Designing a nanobody against a Clostridium DUF3791 domain-containing protein

The target, a DUF3791 domain-containing protein from Clostridium, possibly one domain of it: MCIEDNIIQLQVIMSSYLITRWRITPKTFIEKDEKYNILRYIRLCYEPFHLTGEEGIAEDIEEFIRERGGDI

The starting nanobody, numbered sequentially along its chain like the target: QVQLQESGGGLVQAGGSLRLSCAASGRTHSIFLMGWFRQAPGKEREFVAAVRRTKNTTYYADSVKGRFTISRDNAKNTVFLQMNSLKPEDTAVYYCAGVVYGDDGNPSSLVIYWGKGTQVTVSS

Structure prediction before any mutation:
């Protein structure tokens, strides 16, 4: 499996995880991604992120959004 | 834009210590995650360590856990890599990297900035 496939897999896993964690719909997740570029953030941070669990990545993403003045 | 400048590289004997610094200038408030990668001759660049701007959450490659410590001084927009118990295998050019929004804070401009690198050589 190439590195691009691994990045996409992490993006899919985290999309699913965040939808459940935030108690939102897939549509709402797409809206947040359009606003904050969450999936691109995961891609750019793949190397540190794939070394930790979903909860740690979610906490990082939540802080990333808060640093931009956003709410979960 | 952001500029990253590494310093602190050099020659050290195995078992020794070295401290790298990476100073950020420009739009430093937009840097969310800073860290270090390294590249030895003929090898792919590999991740070493990273730290968040706000909560100081840290990430380490398995190969450096317990020996390297990353830290951040937000007032100076500087990240440090304390390298202890150095091995010849740690010999590489060490690059600072930062994840930032581009010029206008637009999410579509989210990118990684790279420093020019600093050489670390560990002799046996």
């Amino acid at each position: 499996m190439c590195i691009e496939d691994n990045i996409i897999q992490l993006q899919v896993i985290m999309s699913s995880y965040l939808i459940t964690r935030w108690r939102i719909t897939p549509k709402t997740f797409i809206e947040k991604d359009e606003k904050y570029n969450i999936l691109r953030y995961i891609r750019l941070c793949y190397e540190p992120f794939h070394l930790t669990g979903e909860e740690g990545i979610a906490e990082d993403i939540e802080e990333f959004i808060r640093e931009r003045g956003g709410d979960i | 834009q952001v500029q990253l400048q590494e310093s602190g590289g050099g020659l050290v004997q195995a078992g020794g210590s070295l401290r790298l610094s990476c100073a950020a200038s420009g739009r430093t408030h937009s840097i969310f995650l800073m860290g270090w990668f390294r590249q030895a001759p003929g090898k792919e660049r590999e991740f070493v360590a990273a730290v968040r701007r706000t909560k100081n959450t840290t990430y380490y490659a398995d190969s450096v856990k317990g020996r390297f410590t990353i830290s951040r001084d937000n007032a100076k927009n500087t990240v440090f890599l304390q390298m202890n118990s150095l091995k010849p295998e740690d010999t590489a050019v060490y690059y600072c990297a930062g994840v930032v929004y581009g010029d206008d804070g637009n999410p579509s401009s989210l990118v990684i900035y790279w420093g020019k690198g600093t050489q670390v050589t560990v002799s046996s």

Every structure and binding outcome here comes from computation, not measurement.

Problem: Is V111E in the binder's CDR3 predicted to be favourable or unfavourable for binding?

Solution: Neither; it looks neutral. Val111 only grazes the target's Arg40 and Leu44, while glutamate forms a salt bridge with Arg40. The cost of stripping water from the charges may cancel the gain. The starting design remains the current lead.

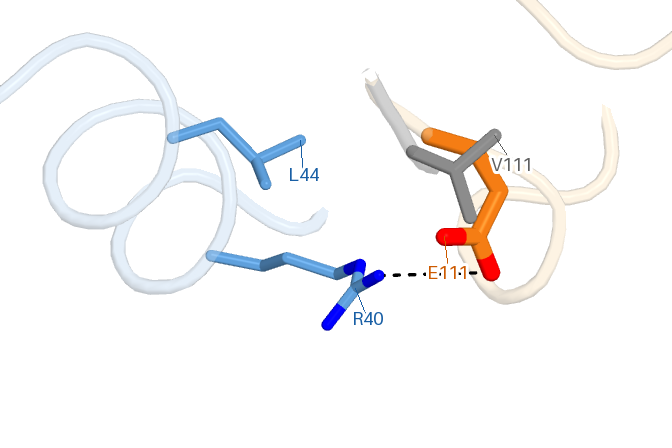
V111E near the target's Arg40 and Leu44, with the old side chain gray, the new one orange and target residues blue. Throughout, dashed lines are the polar contacts of just the one model drawn; a bond that most other predictions lack is treated as absent in the text.

Problem: Does R52I in CDR2 enhance predicted affinity, reduce it or leave it unchanged?

Solution: It reduces it greatly, and the candidate is dropped. Arg52 hydrogen-bonds to the target's Tyr41, lies against Glu63 and forms salt bridges with Asp60 and Glu67. Isoleucine yields no reliable model of the complex, perhaps because a branched hydrocarbon suits this acidic patch poorly.

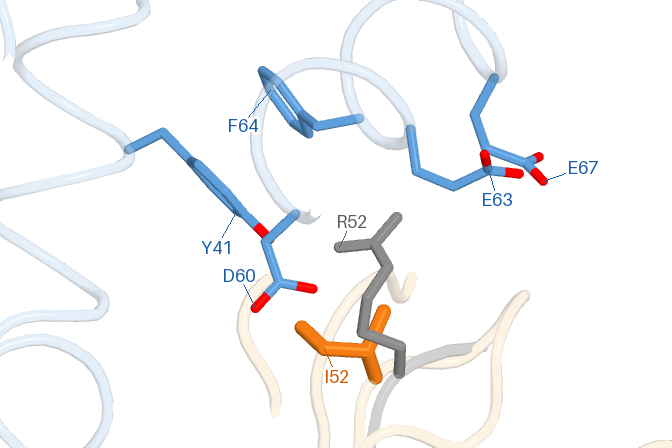
R52I, with the target's Tyr41, Asp60, Glu63 and Glu67.

Problem: Is Y59F in CDR2 tolerated without loss of predicted affinity?

Solution: No, the predicted loss is large. Tyr59 rests against the target's Pro48, Phe49 and Thr52 and hydrogen-bonds to Asp60. Phenylalanine lacks only the hydroxyl, yet the binder can no longer be placed with confidence, which suggests that this bond is an anchor. Tyrosine stays.

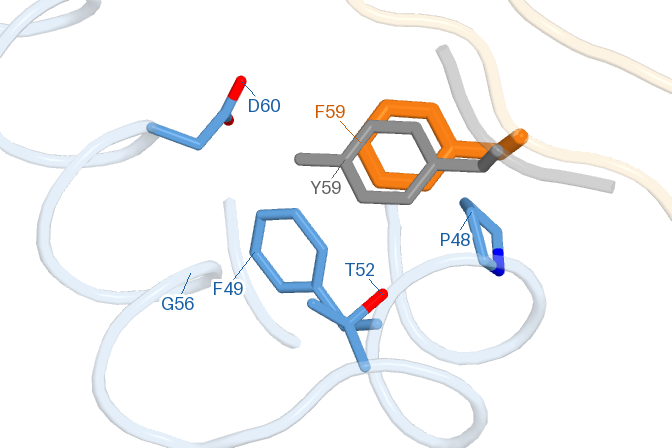
Y59F, with the target's Pro48, Phe49, Thr52 and Asp60.

Problem: Should Y101F in CDR3 be expected to help or hurt binding?

Solution: It is predicted to hurt, so the current lead stands. Tyr101 touches the target's Phe64 and Arg68 and hydrogen-bonds to the latter. Phenylalanine keeps only the packing against Arg68, apparently retaining the ring's bulk with less to show for it.

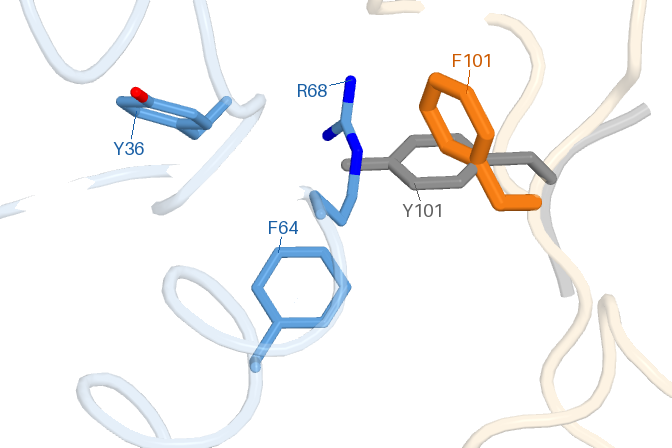
Y101F, with the target's Phe64 and Arg68.

Problem: How does combining R52K and K55H in CDR2 with P107I and I112A in CDR3 change predicted affinity?

Solution: It falls sharply, and no trustworthy complex emerges. Besides Arg52, the candidate alters Lys55 against the target's Glu63, Pro107 at the edge of Arg68, and Ile112 against Leu44. No single edit can be blamed, and none is kept.

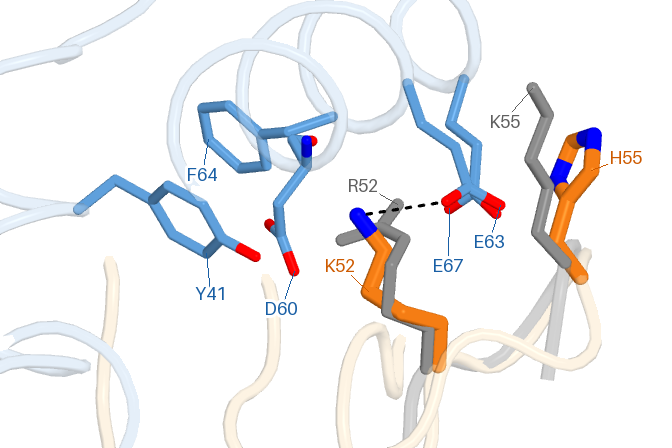
R52K and K55H, with the target's Tyr41, Asp60, Glu63 and Glu67.

Problem: Can CDR3 take P107S without losing predicted affinity?

Solution: Yes, with essentially no change. Proline hardly reaches the target's Arg68, whereas serine hydrogen-bonds to the backbone of Lys35 and, through its own backbone, to Asn37. The binder's Lys55 also comes near the target's Arg66, and repulsion there may offset the new bonds. The edit is not adopted.

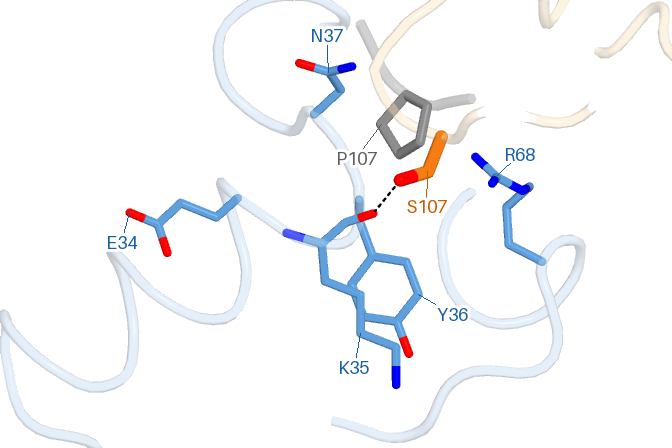
P107S, with the target's Lys35, Asn37 and Arg68.

Problem: Is V111P in CDR3 favourable or unfavourable for predicted binding?

Solution: Strongly unfavourable, so valine stays. Proline loses valine's faint touch on the target's Arg40 and Leu44, and the target's Glu67 now meets the binder's Tyr101 instead of Phe32. So small a direct loss suggests a backbone effect: proline may distort the loop beside the binder's Leu110, which grips Arg40, Tyr41, Leu44 and Phe64.

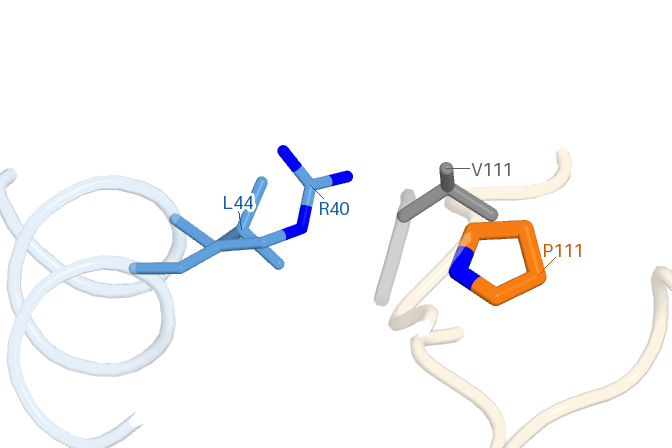
V111P, with the target's Arg40 and Leu44.

Problem: Categorise I112M in CDR3 by its predicted effect: affinity-enhancing, affinity-reducing or affinity-neutral.

Solution: Affinity-enhancing, and this candidate becomes the current lead. Both side chains lie against the target's Leu44, so the contacts alone do not explain the gain. Flexible, unbranched methionine may fit that hydrophobic surface better.

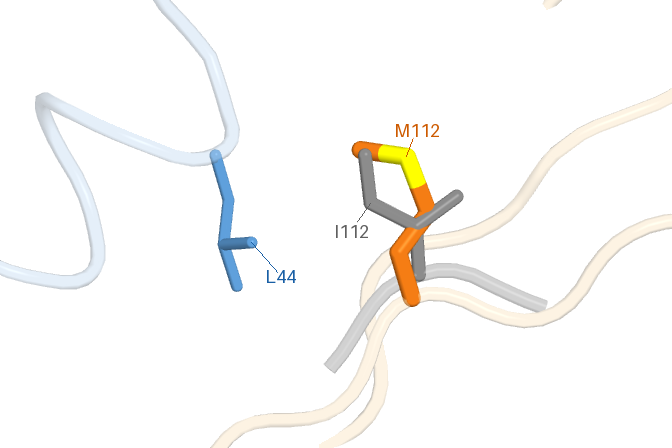
I112M, with the target's Leu44.

Problem: With Met112 next door, is V111E tolerated without loss of predicted affinity?

Solution: Yes, with predicted affinity about the same. Glutamate again replaces a glancing contact with a salt bridge to the target's Arg40, and again brings no benefit. The current lead keeps valine.

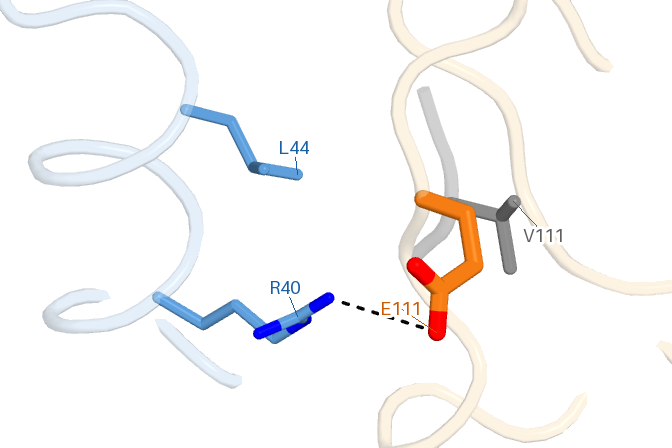
V111E in the Met112 design, with the target's Arg40 and Leu44.

Problem: Is R52K alone predicted to be favourable or unfavourable for binding?

Solution: Unfavourable, and it is set aside. Lysine keeps the salt bridge to the target's Asp60, adds one to Glu63 and hydrogen-bonds to Asp60's backbone, but loses arginine's links to Tyr41 and Glu67. Positive charge alone is evidently not what this position rewards.

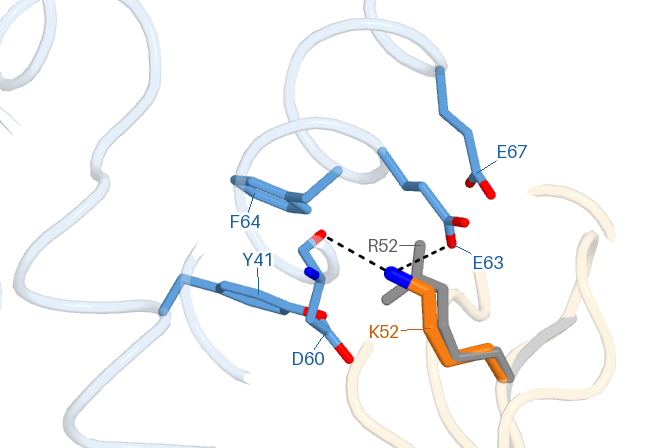
R52K, with the target's Tyr41, Asp60, Glu63 and Glu67.

Problem: Does R52G raise, lower or preserve predicted affinity?

Solution: It roughly preserves it. Glycine makes none of arginine's contacts, although the binder's Arg53 now settles against the target's Glu67. Arg52 is therefore dispensable in the model, and having no side chain here seems better than having an ill-fitting one. The current lead is unchanged.

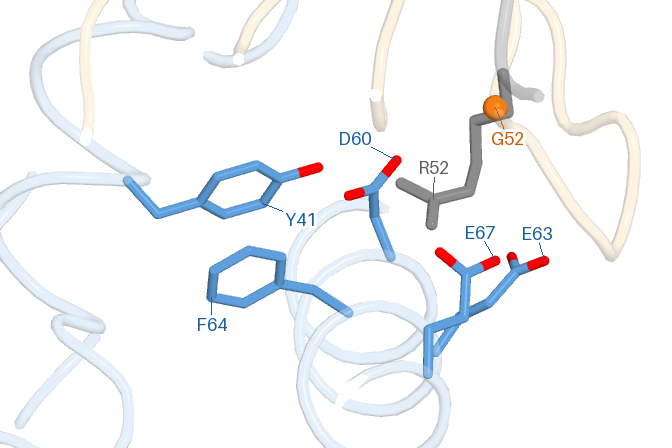
R52G, with the target's Tyr41, Asp60, Glu63 and Glu67.

Problem: Is Y101L in CDR3 tolerated without loss of predicted affinity?

Solution: Yes, and predicted affinity even improves greatly, making this the current lead. In the Met112 design Tyr101 simply lies against the target's Arg68, as does leucine, so the contacts leave the gain unexplained. Given the result with phenylalanine, a smaller aliphatic group may sit along arginine's hydrocarbon stem more comfortably than a ring.

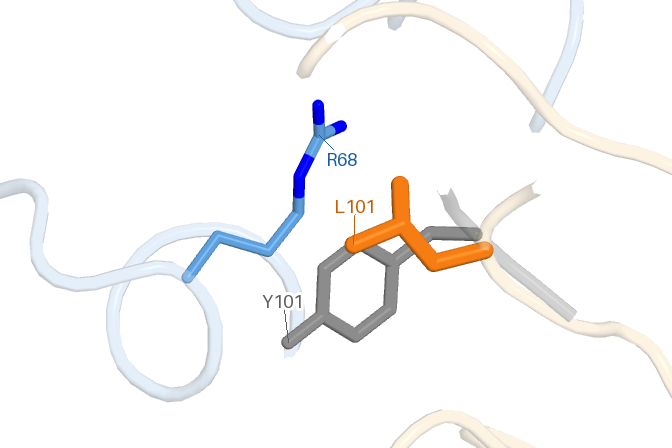
Y101L, with the target's Arg68.

Problem: Are R52S and T54R in CDR2, together with G102V and S109T in CDR3, favourable or unfavourable for predicted binding?

Solution: Favourable, and the current lead takes all four. Ser52 gives up arginine's contacts and hydrogen-bonds to the target's Glu63. Thr54 had hydrogen-bonded to Glu63 and Glu67; Arg54 lies against both, bonding to Glu63 through its backbone and forming a salt bridge with Glu67. The binder's Asn56 and Arg53 backbone also gain hydrogen bonds to Glu63, and its Thr57 to Asp60.

Positions 102 and 109 make no lasting target contact before or after. A small residue at 52 may let CDR2 close around the acidic patch, but the credit belongs to the edits as a set.

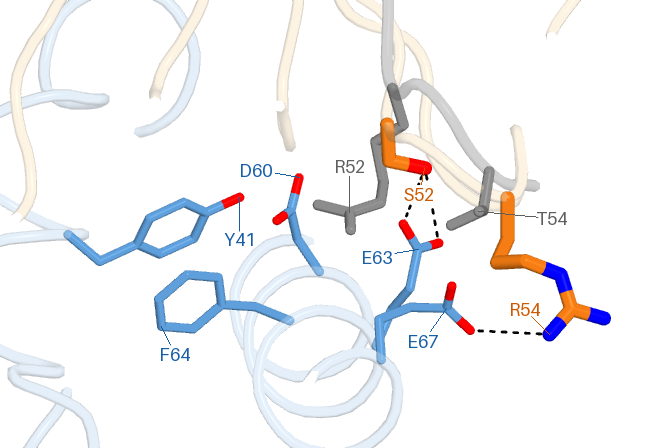
R52S and T54R, with the target's Tyr41, Asp60, Glu63 and Glu67.

Problem: Is Y59L expected to enhance affinity, reduce it or be neutral?

Solution: A large reduction is predicted, so tyrosine stays. Leucine still touches the target's Pro48 and Thr52 but loses Phe49 and the bond to Asp60. The binder's Arg53, Asn56 and Thr57 lose their new hydrogen bonds, while its Leu110 picks up the target's Asn37. As with phenylalanine, hydrophobic packing alone appears insufficient.

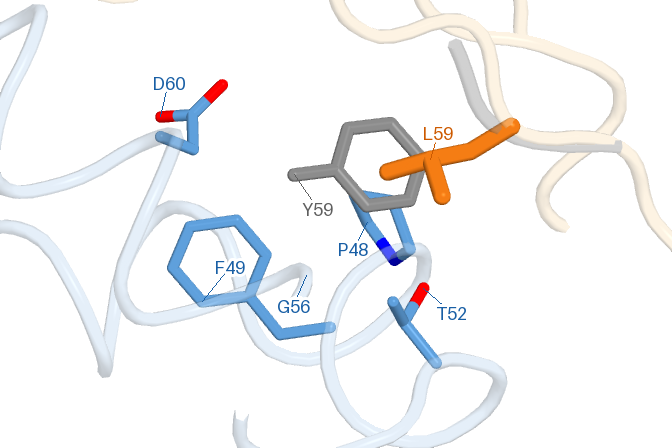
Y59L, with the target's Pro48, Phe49, Thr52 and Asp60.

Problem: Can CDR1 accept F32W without loss of predicted affinity?

Solution: No, it drops steeply, and the edit is discarded. Tryptophan meets the same target residues as phenylalanine: Phe64, Glu67 and Arg68. However, the binder's Ser52, Arg53 and Arg54 lose their hydrogen bonds to Glu63, while its Leu33 and Ala50 move against Pro48. The larger ring probably shifts the binder on the target.

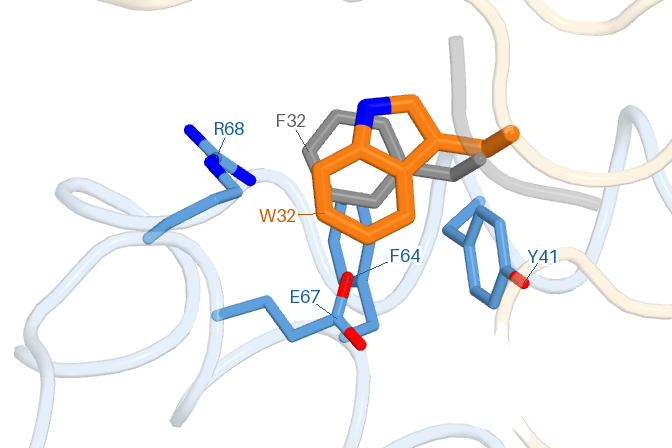
F32W, with the target's Phe64, Glu67 and Arg68.

Problem: Is S52L predicted to be favourable or unfavourable for binding?

Solution: Unfavourable, so serine stays. Leucine trades the hydrogen bond to the target's Glu63 for contact with Phe49, and the binder's Arg53, Arg54 and Asn56 lose their bonds to Glu63 too. New contacts with the target's Pro48 and Asn37 do not compensate. Hydrophobic bulk here seems to push CDR2 off the acidic patch.

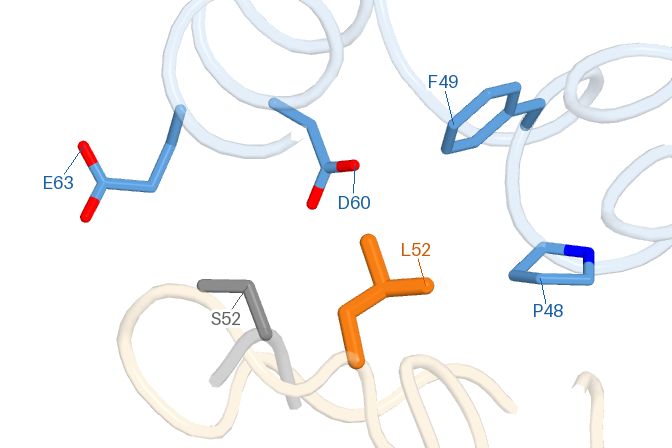
S52L, with the target's Phe49, Asp60 and Glu63.

Problem: Which way, if any, does L33G in CDR1 move predicted affinity?

Solution: Far downward, and leucine is retained. Leu33 covers the target's Cys45, which glycine cannot reach. The binder's Ala50 meets Pro48 and its Arg54 gains a salt bridge to Glu63, but the hydrogen bonds from Ser52, Arg53 and Arg54 to Glu63 disappear. Leucine may be a spacer that keeps CDR2 aligned.

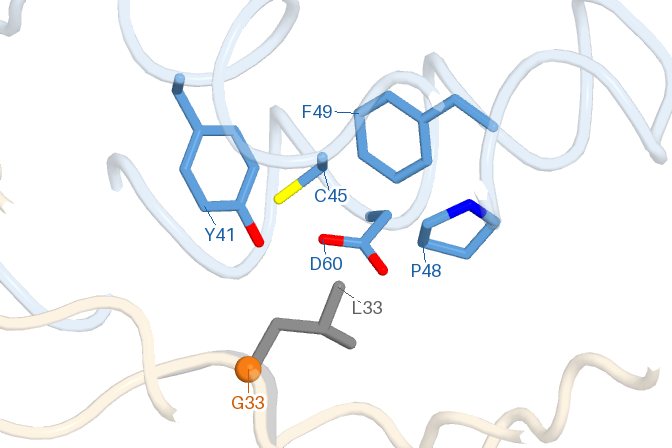
L33G, with the target's Cys45 and Pro48.

Problem: Are L33F in CDR1, S52T and Y59R in CDR2, and S108K in CDR3 tolerated together without loss of predicted affinity?

Solution: No, the predicted loss is large, and none is kept. Phe33 adds the target's Pro48 to the Cys45 contact, but Thr52 only brushes Asp60, and CDR2's hydrogen bonds to Glu63 are lost. Arg59 bonds to the target's Thr52 instead of Asp60 and leaves Phe49. Ser108 had hydrogen-bonded to the target's Lys35 and Tyr36 backbones, Asn37 and Arg68, whereas lysine scarcely reaches Asn37. The damage cannot be assigned to one edit.

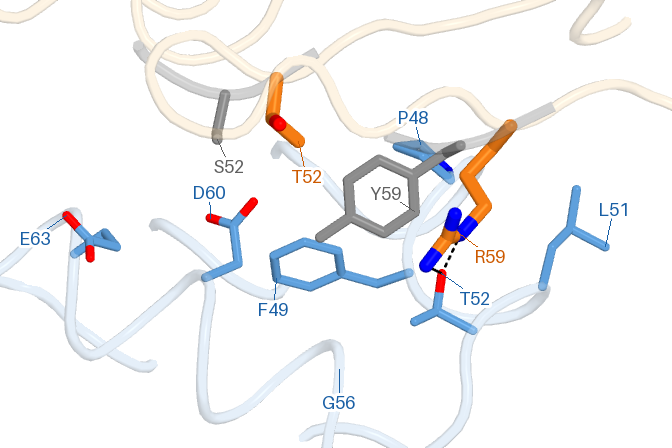
Y59R and S52T, with the target's Phe49, Thr52, Asp60 and Glu63.

Problem: Are F32T in CDR1, S52Y and R53F in CDR2, and S108P in CDR3 jointly favourable or unfavourable for predicted binding?

Solution: Strongly unfavourable, with no dependable model of the complex, so the current lead stands. The edits remove the ring facing the target's Phe64, the serine bonded to Glu63, the arginine paired with Glu67 and the serine bonded around Asn37. Any of these could contribute.

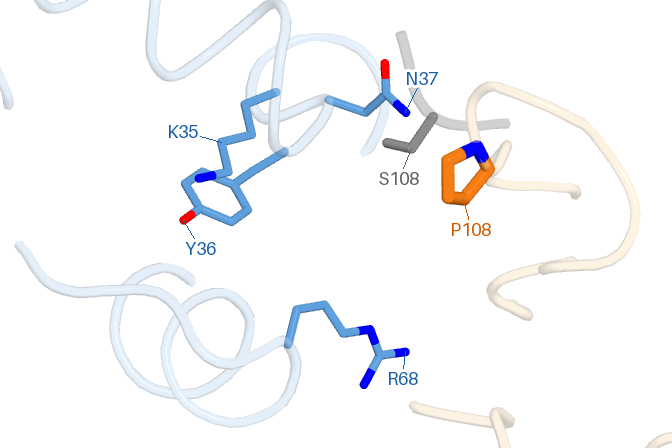
S108P, with the target's Lys35, Tyr36, Asn37 and Arg68.

The best design overall carries R52S, T54R, Y101L, G102V, S109T and I112M. It has a confidently modelled interface and is predicted to bind far better than the start.

Its sequence: QVQLQESGGGLVQAGGSLRLSCAASGRTHSIFLMGWFRQAPGKEREFVAAVSRRKNTTYYADSVKGRFTISRDNAKNTVFLQMNSLKPEDTAVYYCAGVVLVDDGNPSTLVMYWGKGTQVTVSS

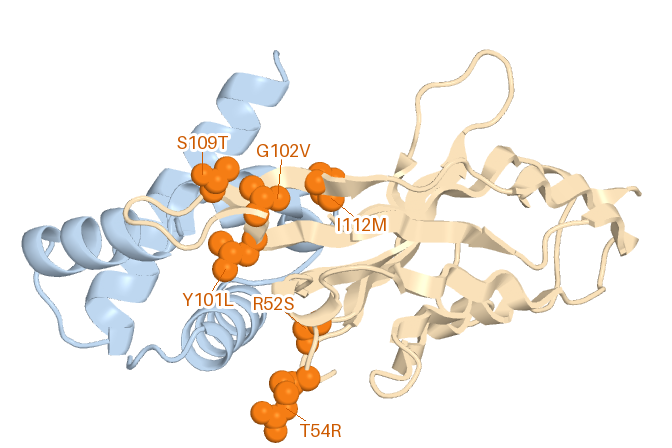
The final complex, with the target pale blue, the binder pale orange and the side chains that differ from the start as orange spheres.

Against the target's acidic Asp60, Glu63 and Glu67, the predictions favour a polar CDR2: a small residue at 52, arginines at 53 and 54, and hydrogen bonds from Asn56 and Thr57. They especially favour Tyr59, which both covers the target's Pro48 and Phe49 and bonds to Asp60.

Elsewhere they favour well-sized hydrophobic side chains on the binder: Phe32 against the target's Phe64, Leu33 on Cys45, Leu101 along Arg68 and Met112 on Leu44. The binder's Phe37, Phe47, Val99 and Leu110 complete the packing and its Asp104 pairs with Arg68, though these are never varied. Its Ser108 supplies hydrogen bonds around the target's Asn37.

The predictions argue against hydrophobic bulk or lysine at binder position 52, losing the hydroxyl at 59, tryptophan at 32, glycine at 33, phenylalanine at 101 and proline at 111. Extra polar contacts from 107 or 111 bring no predicted gain, and in the best design, edits that disturb CDR2's hydrogen bonds to Glu63 consistently lower predicted affinity.